# Mutating a minibinder against HypA

The target is the hydrogenase maturation factor HypA from Planctomycetota.

Target sequence: MHEAAVAENIIDAVIAQAPKKGGRVIRVVISCGQMNAVNDEAMEFAFDAAAEGTICKGAKLKIKHIPLKAKCKLCGKKFNYDLYDPCCPKCAKSDFEIGEDAPLLLEEIEFEEKR

Starting binder sequence: PREAERLLEEFIRAGGEREAAKEVFRIFKEEAERRIREMKRLGLDTSVAEQRLSDFEEMMEHGLKADAKPSLQIVLTMLLMLLEDMDDEIRKAQ

Predicted starting complex, target first:
């Protein structure tokens, strides 16, 4: 599935950014929008599998889900668009502009500090 | 894949009306179900795809009820992306 390919790309990107002095990766943070959303359980499973045998083994994966942004054409209210309740929260109309969906991004890599 | 992309483009070009959205969704759902059966035949895990299809059906129901044209287009686009993901998995398994 989509998550397996994403996990491999994330691990490759993390390894490419790793400092030469080494150190294990303890935490990775990614973000994604609604249209490129990952299933949390599938993503965590794929990440753990792809991390085996790398400096990412045992690292914690955090996934941020970025909501779609909308603006009501009638009242101008800006809000987070909910596909399960696609109405303006102020005027209850369904005539709005939808902003761009967030891309899938590797946001943070936390390396173990040795002291 | 090509036919599904063409159908979505025509739906958007025609104005994205709710009755057309119902028909496009019906077609895409049948295509998704066909791919899920093929994935099962190949021994692939289908649980994520089945959950996504169920979610898209619920989202489509809400979008149709509210007559929210942007929602209809978004859900159909995500379902098309799911079809493409399943096609990729099937291709890699063969």
């Amino acid at each position: 599935m989509h998550e397996a390919a994403v996990a491999e790309n994330i691990i490759d990107a993390v390894i490419a950014q790793a400092p030469k002095k080494g150190g294990r990766v303890i935490r990775v943070v990614i973000s994604c929008g609604q249209m490129n959303a990952v299933n949390d359980e599938a993503m965590e499973f794929a990440f753990d599998a792809a991390a085996e045998g790398t400096i990412c083994k045992g690292a914690k994966l955090k996934i941020k889900h970025i909501p779609l942004k909308a603006k009501c054409k009638l009242c101008g209210k800006k809000f987070n668009y909910d596909l399960y309740d696609p109405c303006c929260p102020k005027c209850a109309k369904s005539d709005f502009e939808i902003g761009e969906d967030a891309p899938l991004l590797l946001e943070e890599i936390e390396f173990e500090e040795k002291r | 894949p090509r036919e599904a992309e063409r159908l979505l483009e025509e739906f958007i070009r025609a104005g994205g009306e709710r009755e057309a959205a119902k028909e496009v969704f019906r077609i895409f759902k049948e295509e998704a179900e066909r791919r899920i059966r093929e994935m099962k035949r190949l021994g692939l895990d289908t649980s994520v795809a089945e959950q996504r299809l169920s979610d898209f059906e619920e989202m489509m129901e809400h979008g149709l009820k509210a007559d929210a044209k942007p929602s209809l287009q978004i859900v159909l686009t995500m379902l098309l992306m799911l079809l493409e993901d399943m096609d990729d998995e099937i291709r890699k398994a063969q």

All structures here are computer models, and every effect on binding is predicted from them rather than measured.

## Around the target's N-terminus

The first mutant, R52Y/L72F, has a strongly negative predicted effect relative to the starting design, our initial reference. Arg52, on binder helix 3, forms a salt bridge with target Glu3 and a hydrogen bond to the backbone of target Ala37, while Leu72 on helix 4 has no regular partner. The mutant cannot be placed reliably on HypA. Losing the positive charge is a plausible cause, though Phe72 may contribute.

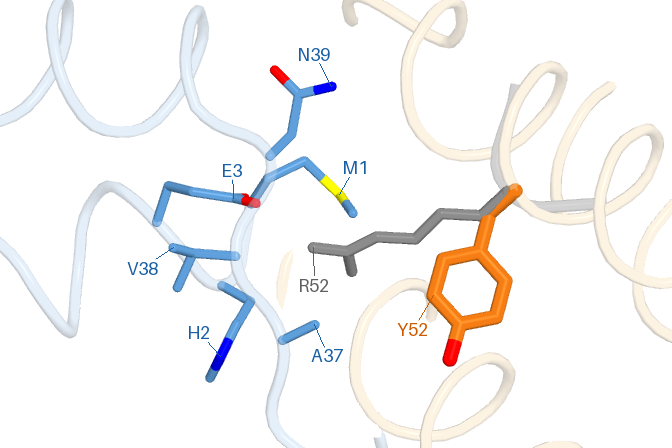
R52Y laid onto the reference pose, with the old side chain gray, the new one orange, and target residues including Glu3 and Ala37 blue. Dashes in these pictures mark polar contacts in a single prediction; some don't hold up in repeat predictions, and the text doesn't count them.

For T77W/D85R, both on helix 4, the predicted effect is also strongly negative. Tryptophan keeps threonine's contact with target Met35, and arginine rests against target His2, which aspartate only grazed. However, the binder shifts, and its Ser71 loses a backbone hydrogen bond to target Tyr81. The larger side chains seem to fit at the expense of contacts elsewhere.

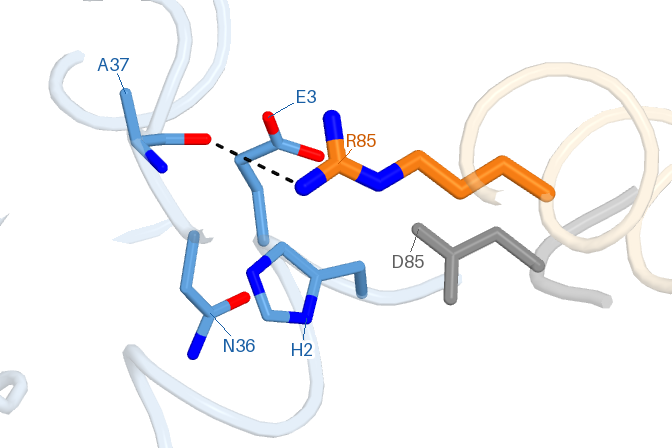
D85R shown with target His2, Glu3, Asn36 and Ala37.

## The margins of the interface

R18M/Q73E is predicted to be neutral, so the reference stays. Neither position, on helices 2 and 4 respectively, engages HypA consistently before or after, which may be why the changes in charge are tolerated.

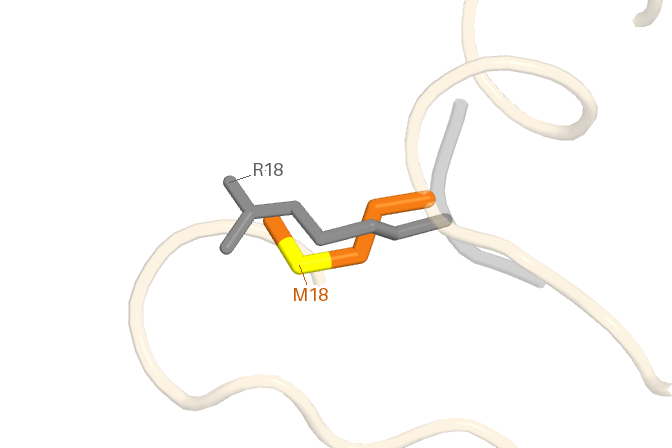
R18M, with no target residue near enough to draw.

With Q51E/D67N the predicted effect is positive, and this mutant becomes the reference. Glu51 on helix 3 now brushes target Asn39, and binder Val48 gains a contact with the same residue. Loop position 67 skims target Ser94 as either aspartate or asparagine. A closer fit around Asn39 may help, but neither mutation can be credited alone.

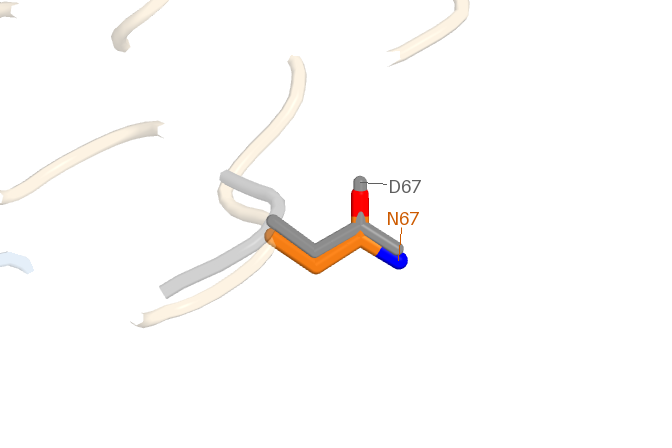
D67N, with no target residue within drawing range.

K69Q/K92E gives a negative predicted effect. Both positions lie on helix 4 and lack lasting contact with HypA in either design, so the contacts do not explain the result. Replacing these lysines makes the binder more negative, which could matter at longer range.

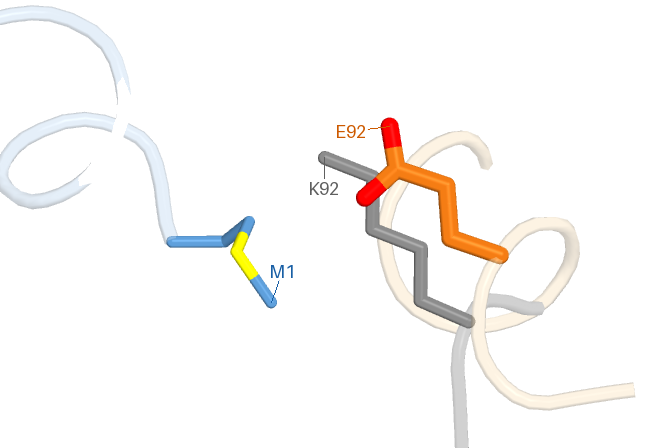
K92E shown with target Met1.

## The target loop from Tyr81 to Pro86

The predicted effect of A68I/P70F is strongly negative. In the reference, Ala68 in the binder's loop sits against target Pro86, and Pro70 near the start of helix 4 meets target Ile98. The mutant yields no dependable arrangement of the complex. Both replacements are bulkier, suggesting crowding, and removing proline also relaxes a constraint on the backbone.

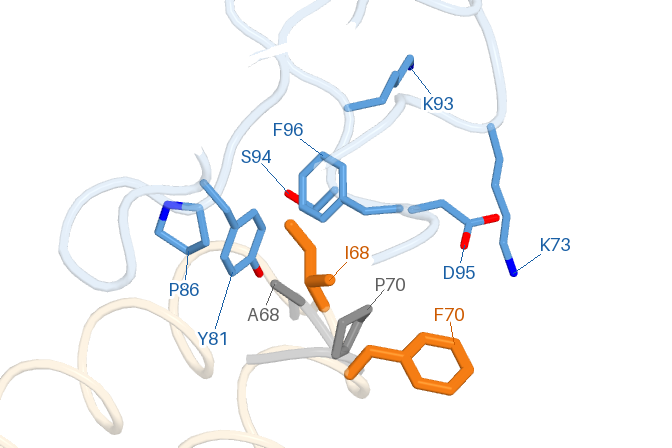
A68I/P70F overlaid on the reference pose, near target Tyr81, Pro86, Ser94 and Phe96.

E51I/M59Y, on helix 3, likewise has a large negative predicted effect. Binder Met59 normally lies against target Leu83 and Tyr84, while Glu51 just reaches target Asn39. After mutation the binder's position is uncertain. A rigid tyrosine ring may not fit where flexible methionine does, and isoleucine offers Asn39 no polar group.

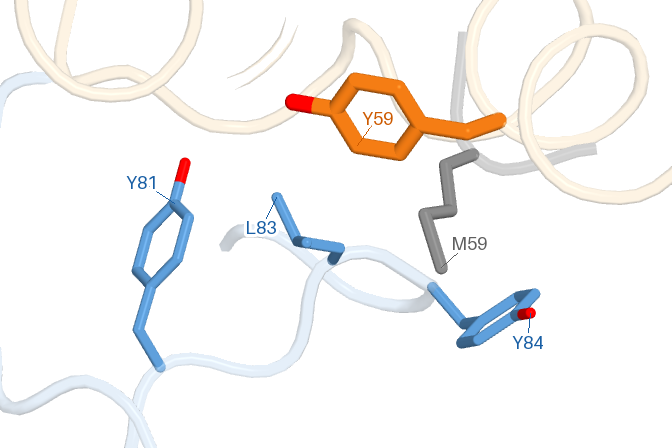
M59Y laid onto the reference pose beside target Tyr81, Leu83 and Tyr84.

For H62Y/K92F, the prediction is negative. His62 on binder helix 3 both leans on target Tyr84 and hydrogen-bonds to its backbone. Tyrosine keeps the packing and extends it to target Pro86, but loses the bond. Position 92 still has no partner, so the cost could lie in the exchange at 62 or in an exposed, hydrophobic Phe92.

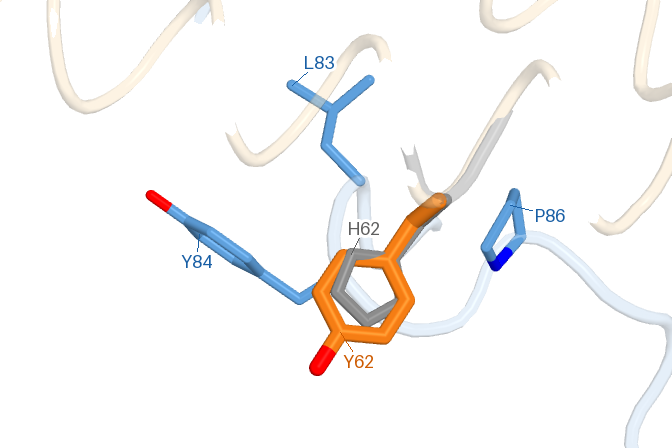
H62Y shown with target Leu83, Tyr84 and Pro86.

N67D/L72F comes out strongly negative in the prediction. Position 67 still skims target Ser94, and position 72 still makes no regular contact. Elsewhere, binder Ile74 gains target Tyr81, but binder Val48, Ser71 and Met78 lose their packing with target Asn39, Tyr81 and Met35, respectively. Phe72 may disturb the binder's helices indirectly, although reversing the earlier D67N could also be responsible.

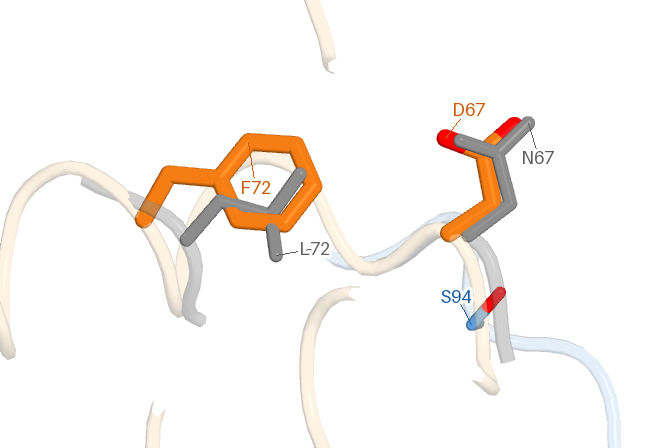
N67D/L72F shown with target Ser94.

A strongly negative predicted effect also follows E58D/S71L. Binder Ser71 hydrogen-bonds to target Tyr81, whereas leucine only nestles against Tyr81 and target Ile98. On helix 3, the shorter Asp58 gives up target Tyr84 for a faint contact with Leu83. The binder moves: its Met59 leaves target Leu83 and Tyr84 for Tyr81, its His62 bonds to Tyr81, and its Asp55 meets Leu83. These new contacts apparently do not make up for the old ones.

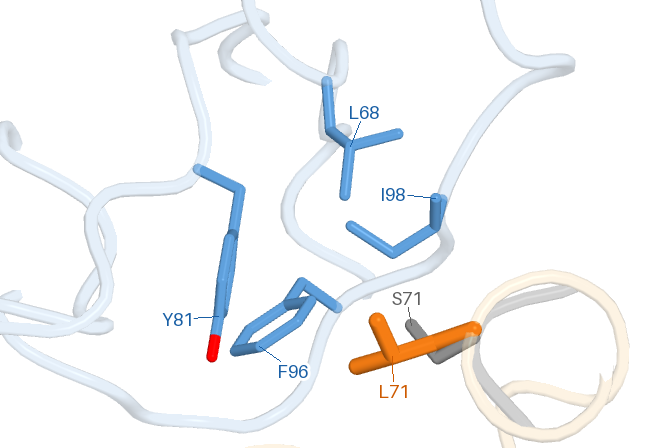
S71L, with the old binder laid onto the new pose, among target Leu68, Tyr81, Phe96 and Ile98.

## Along binder helices 3 and 4

R52K/H62K has a positive predicted effect and becomes the reference, with Q51E/D67N retained. In the outgoing reference, Arg52 only grazes target Gln34 and Ala37. Lys52 recovers the salt bridge to target Glu3 and the bond to the Ala37 backbone seen at the start. Lys62 loses histidine's hydrogen bond but lies along target Tyr84 and Pro86, a reminder that lysine's hydrocarbon stem can pack against rings. Binder Val48 and Phe56 gain contacts with target Ala42 and Ala37, respectively, while binder Ile74 loses target Ile98. The restored salt bridge is an attractive explanation, but the two mutations are not tested separately.

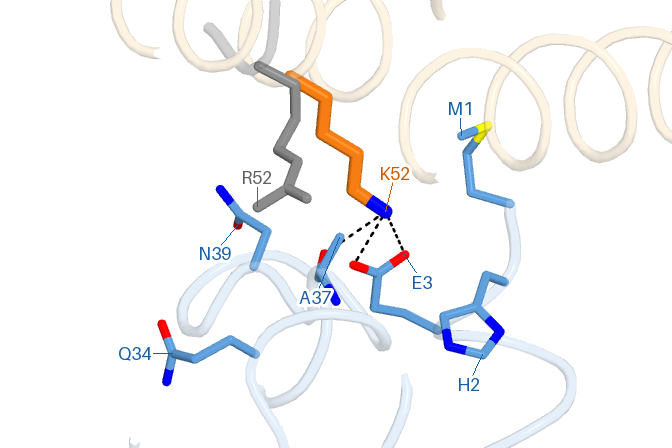
R52K among target residues including Glu3, Gln34 and Ala37.

For K52V/M78V, the predicted effect is large and negative. Valine is too short to replace Lys52 at target Glu3 and Ala37, and it has no charge. It also lacks the reach of binder Met78, which meets target Met35 from helix 4. No trustworthy complex emerges, perhaps because both helices lose an anchor at once.

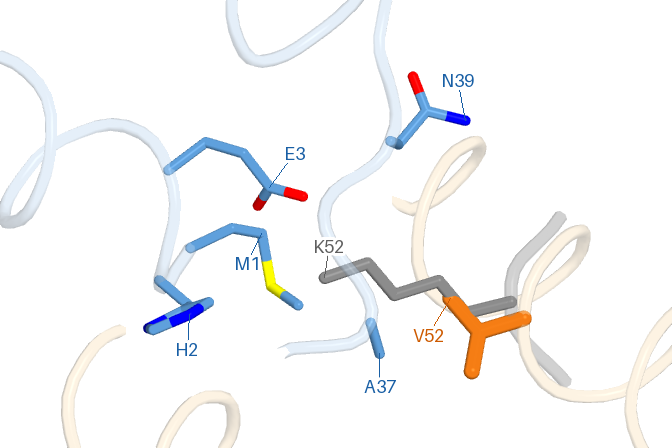
K52V overlaid on the reference pose, near target Glu3, Ala37 and Asn39.

A68V/L82V is predicted to have a strongly negative effect too. Binder Ala68 fits against target Pro86, while Leu82 on helix 4 makes only glancing contact with target Met1. The mutant's placement is unresolved. As with isoleucine earlier, a branched residue at 68 may be too large, though valine at 82 also suits a helix less well than leucine.

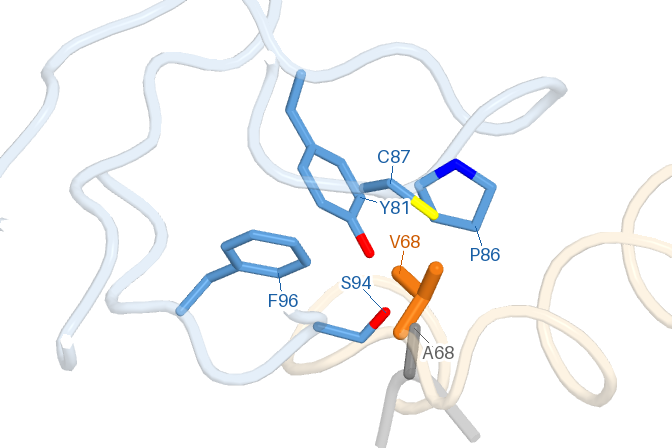
A68V laid onto the reference pose, near target Pro86, Cys87 and Ser94.

The predicted effect of P1S/E89D is positive, and both mutations join the reference. The binder's first residue has no stable contact with HypA in either form. On helix 4, Asp89 keeps glutamate's hydrogen bond to the backbone of target Met1 but drops the packing, and binder Asp85 gains a bond to the backbone of target His2. The shorter acid may let this helix settle better against the target's N-terminus, although its effect is not isolated from P1S.

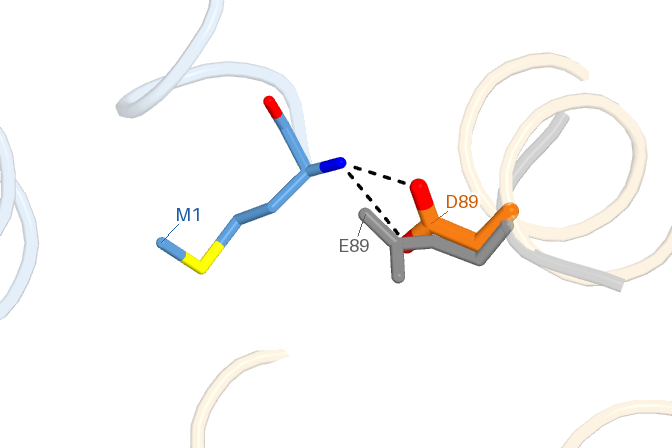
E89D shown with target Met1.

## Helix 3 facing target Glu3, Ala37 and Tyr84

R18A/K52Y has a negative predicted effect. Binder position 18 remains out of contact. Tyr52 lies against target Met1, Glu3 and Asn39, hydrogen-bonding to Glu3 and the Asn39 backbone, and binder Val48 and Leu82 gain packing with Met1. Yet the salt bridge and the Ala37 bond disappear, as does binder Asp85's bond to target His2. Pairing charges seems to matter more here than adding contacts.

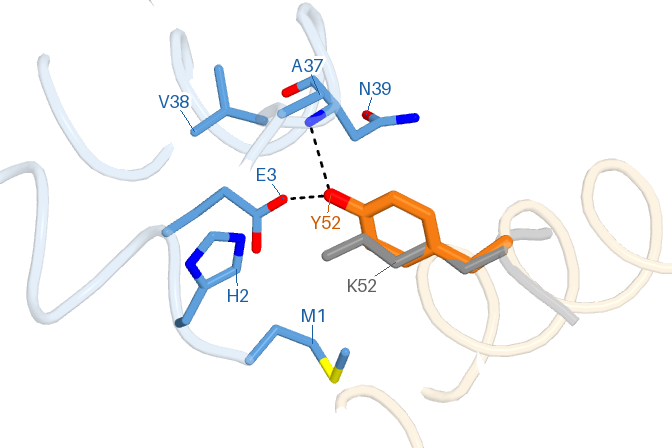
K52Y among target residues including Met1, Glu3, Ala37 and Asn39.

With D55E/M59I, the prediction is again negative. Binder position 55 remains at the edge of target Tyr84, and Ile59 meets target Leu83 and Tyr84 just as methionine does. The contacts offer no explanation, though branched isoleucine may follow this surface less closely.

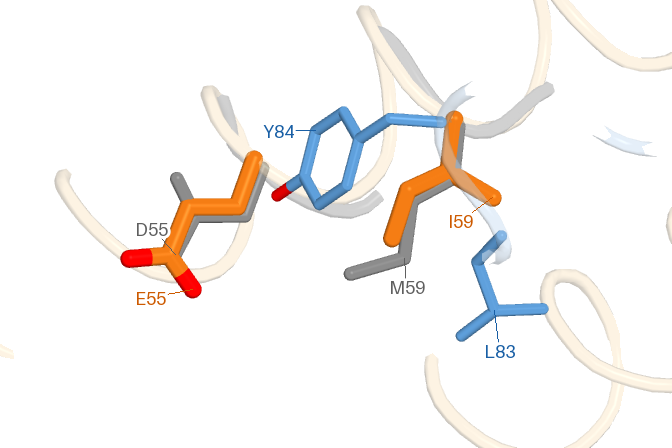
D55E/M59I shown with target Leu83 and Tyr84.

F56W/M78K produces a strongly negative predicted effect. In the reference, binder Phe56 covers target Ala37 and binder Met78 adjoins target Met35, but the mutant finds no convincing way to dock. Tryptophan may overfill its space, and lysine would bring a charge into a nonpolar contact.

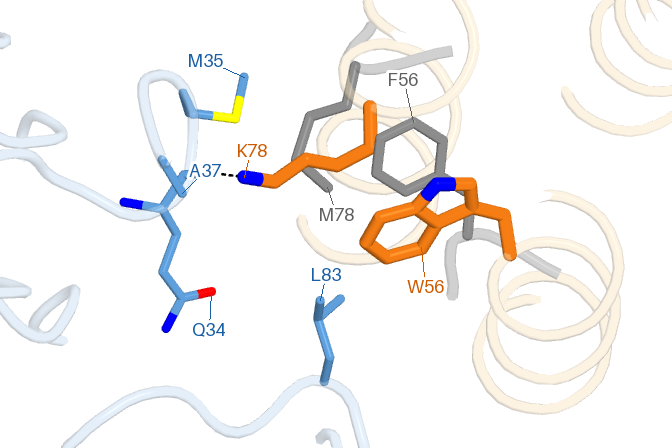
F56W/M78K shown with target Gln34, Met35, Ala37 and Leu83.

For M59S/G63R, the predicted effect is strongly negative as well. Serine is small and polar, a poor substitute for Met59 against target Leu83 and Tyr84. Binder Gly63 lightly contacts target Pro86 even without a side chain, so arginine may have no room. The modelled complex is too uncertain to distinguish these causes.

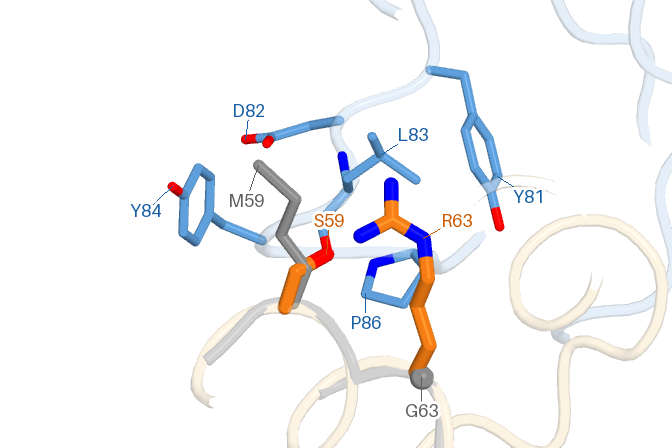
M59S/G63R overlaid on the reference pose, near target Leu83, Tyr84 and Pro86.

K52F/K62H carries a large negative predicted effect. Phenylalanine cannot reproduce Lys52's polar links to target Glu3 and Ala37, and the binder no longer has a well-defined placement. Histidine replaces the lysine lying on target Tyr84 and Pro86, but earlier references accommodate His62, so suspicion falls mainly on Phe52.

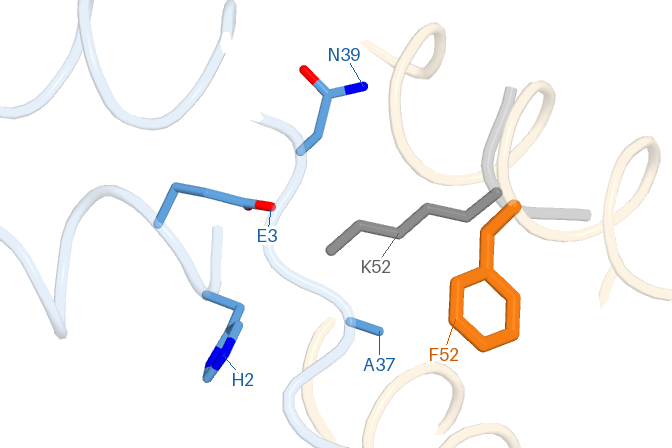
K52F laid onto the reference pose beside target His2, Glu3, Ala37 and Asn39.

## The whole interface

The best design combines Q51E/D67N, R52K/H62K and P1S/E89D. Their joint predicted effect relative to the start is strongly positive, and the interface is modelled with confidence.

Final binder sequence: SREAERLLEEFIRAGGEREAAKEVFRIFKEEAERRIREMKRLGLDTSVAEEKLSDFEEMMEKGLKANAKPSLQIVLTMLLMLLEDMDDDIRKAQ

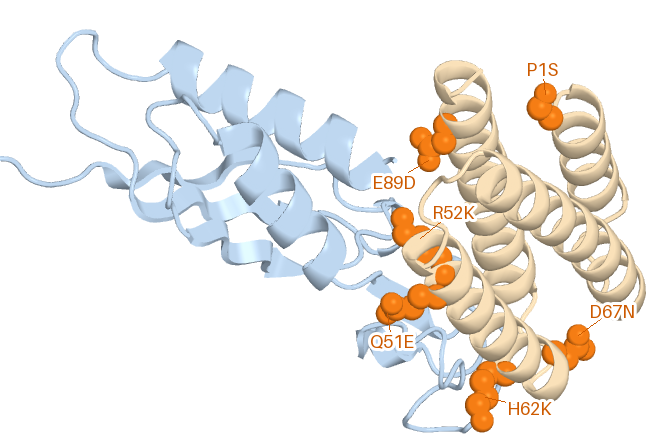
The final complex, with the target pale blue, the binder pale orange, and side chains that differ from the start as orange spheres.

Near HypA's N-terminus, the predictions favor polar side chains of suitable length. Binder Lys52 pairs with target Glu3 and bonds to the Ala37 backbone, binder Glu51 bonds to target Asn39, and binder Asp85 and Asp89 hold the backbones of target His2 and Met1. Beside these, they favor largely nonpolar packing: binder Val48 on target Ala42, Phe56 on target Ala37, and Ile74, Thr77 and Met78 around target Met35.

Along the target loop from Tyr81 to Pro86, the favored binder uses the long, flexible Glu58, Met59 and Lys62 around target Tyr84, with Met59 and Ile74 against target Leu83. Compact residues complete the fit: binder Ala68 on target Pro86, Pro70 on target Ile98, Ser71 hydrogen-bonding to target Tyr81, and Ala66 making a backbone bond to target Ser94.

Because the mutations come in pairs, cautions about single positions remain inferences. The predictions argue against uncharged residues at binder position 52, extra bulk at 68 or from 70 to 72, and replacing the methionines at 59 and 78. They favor keeping the binder's placement and its salt bridge over gaining contacts that disrupt either.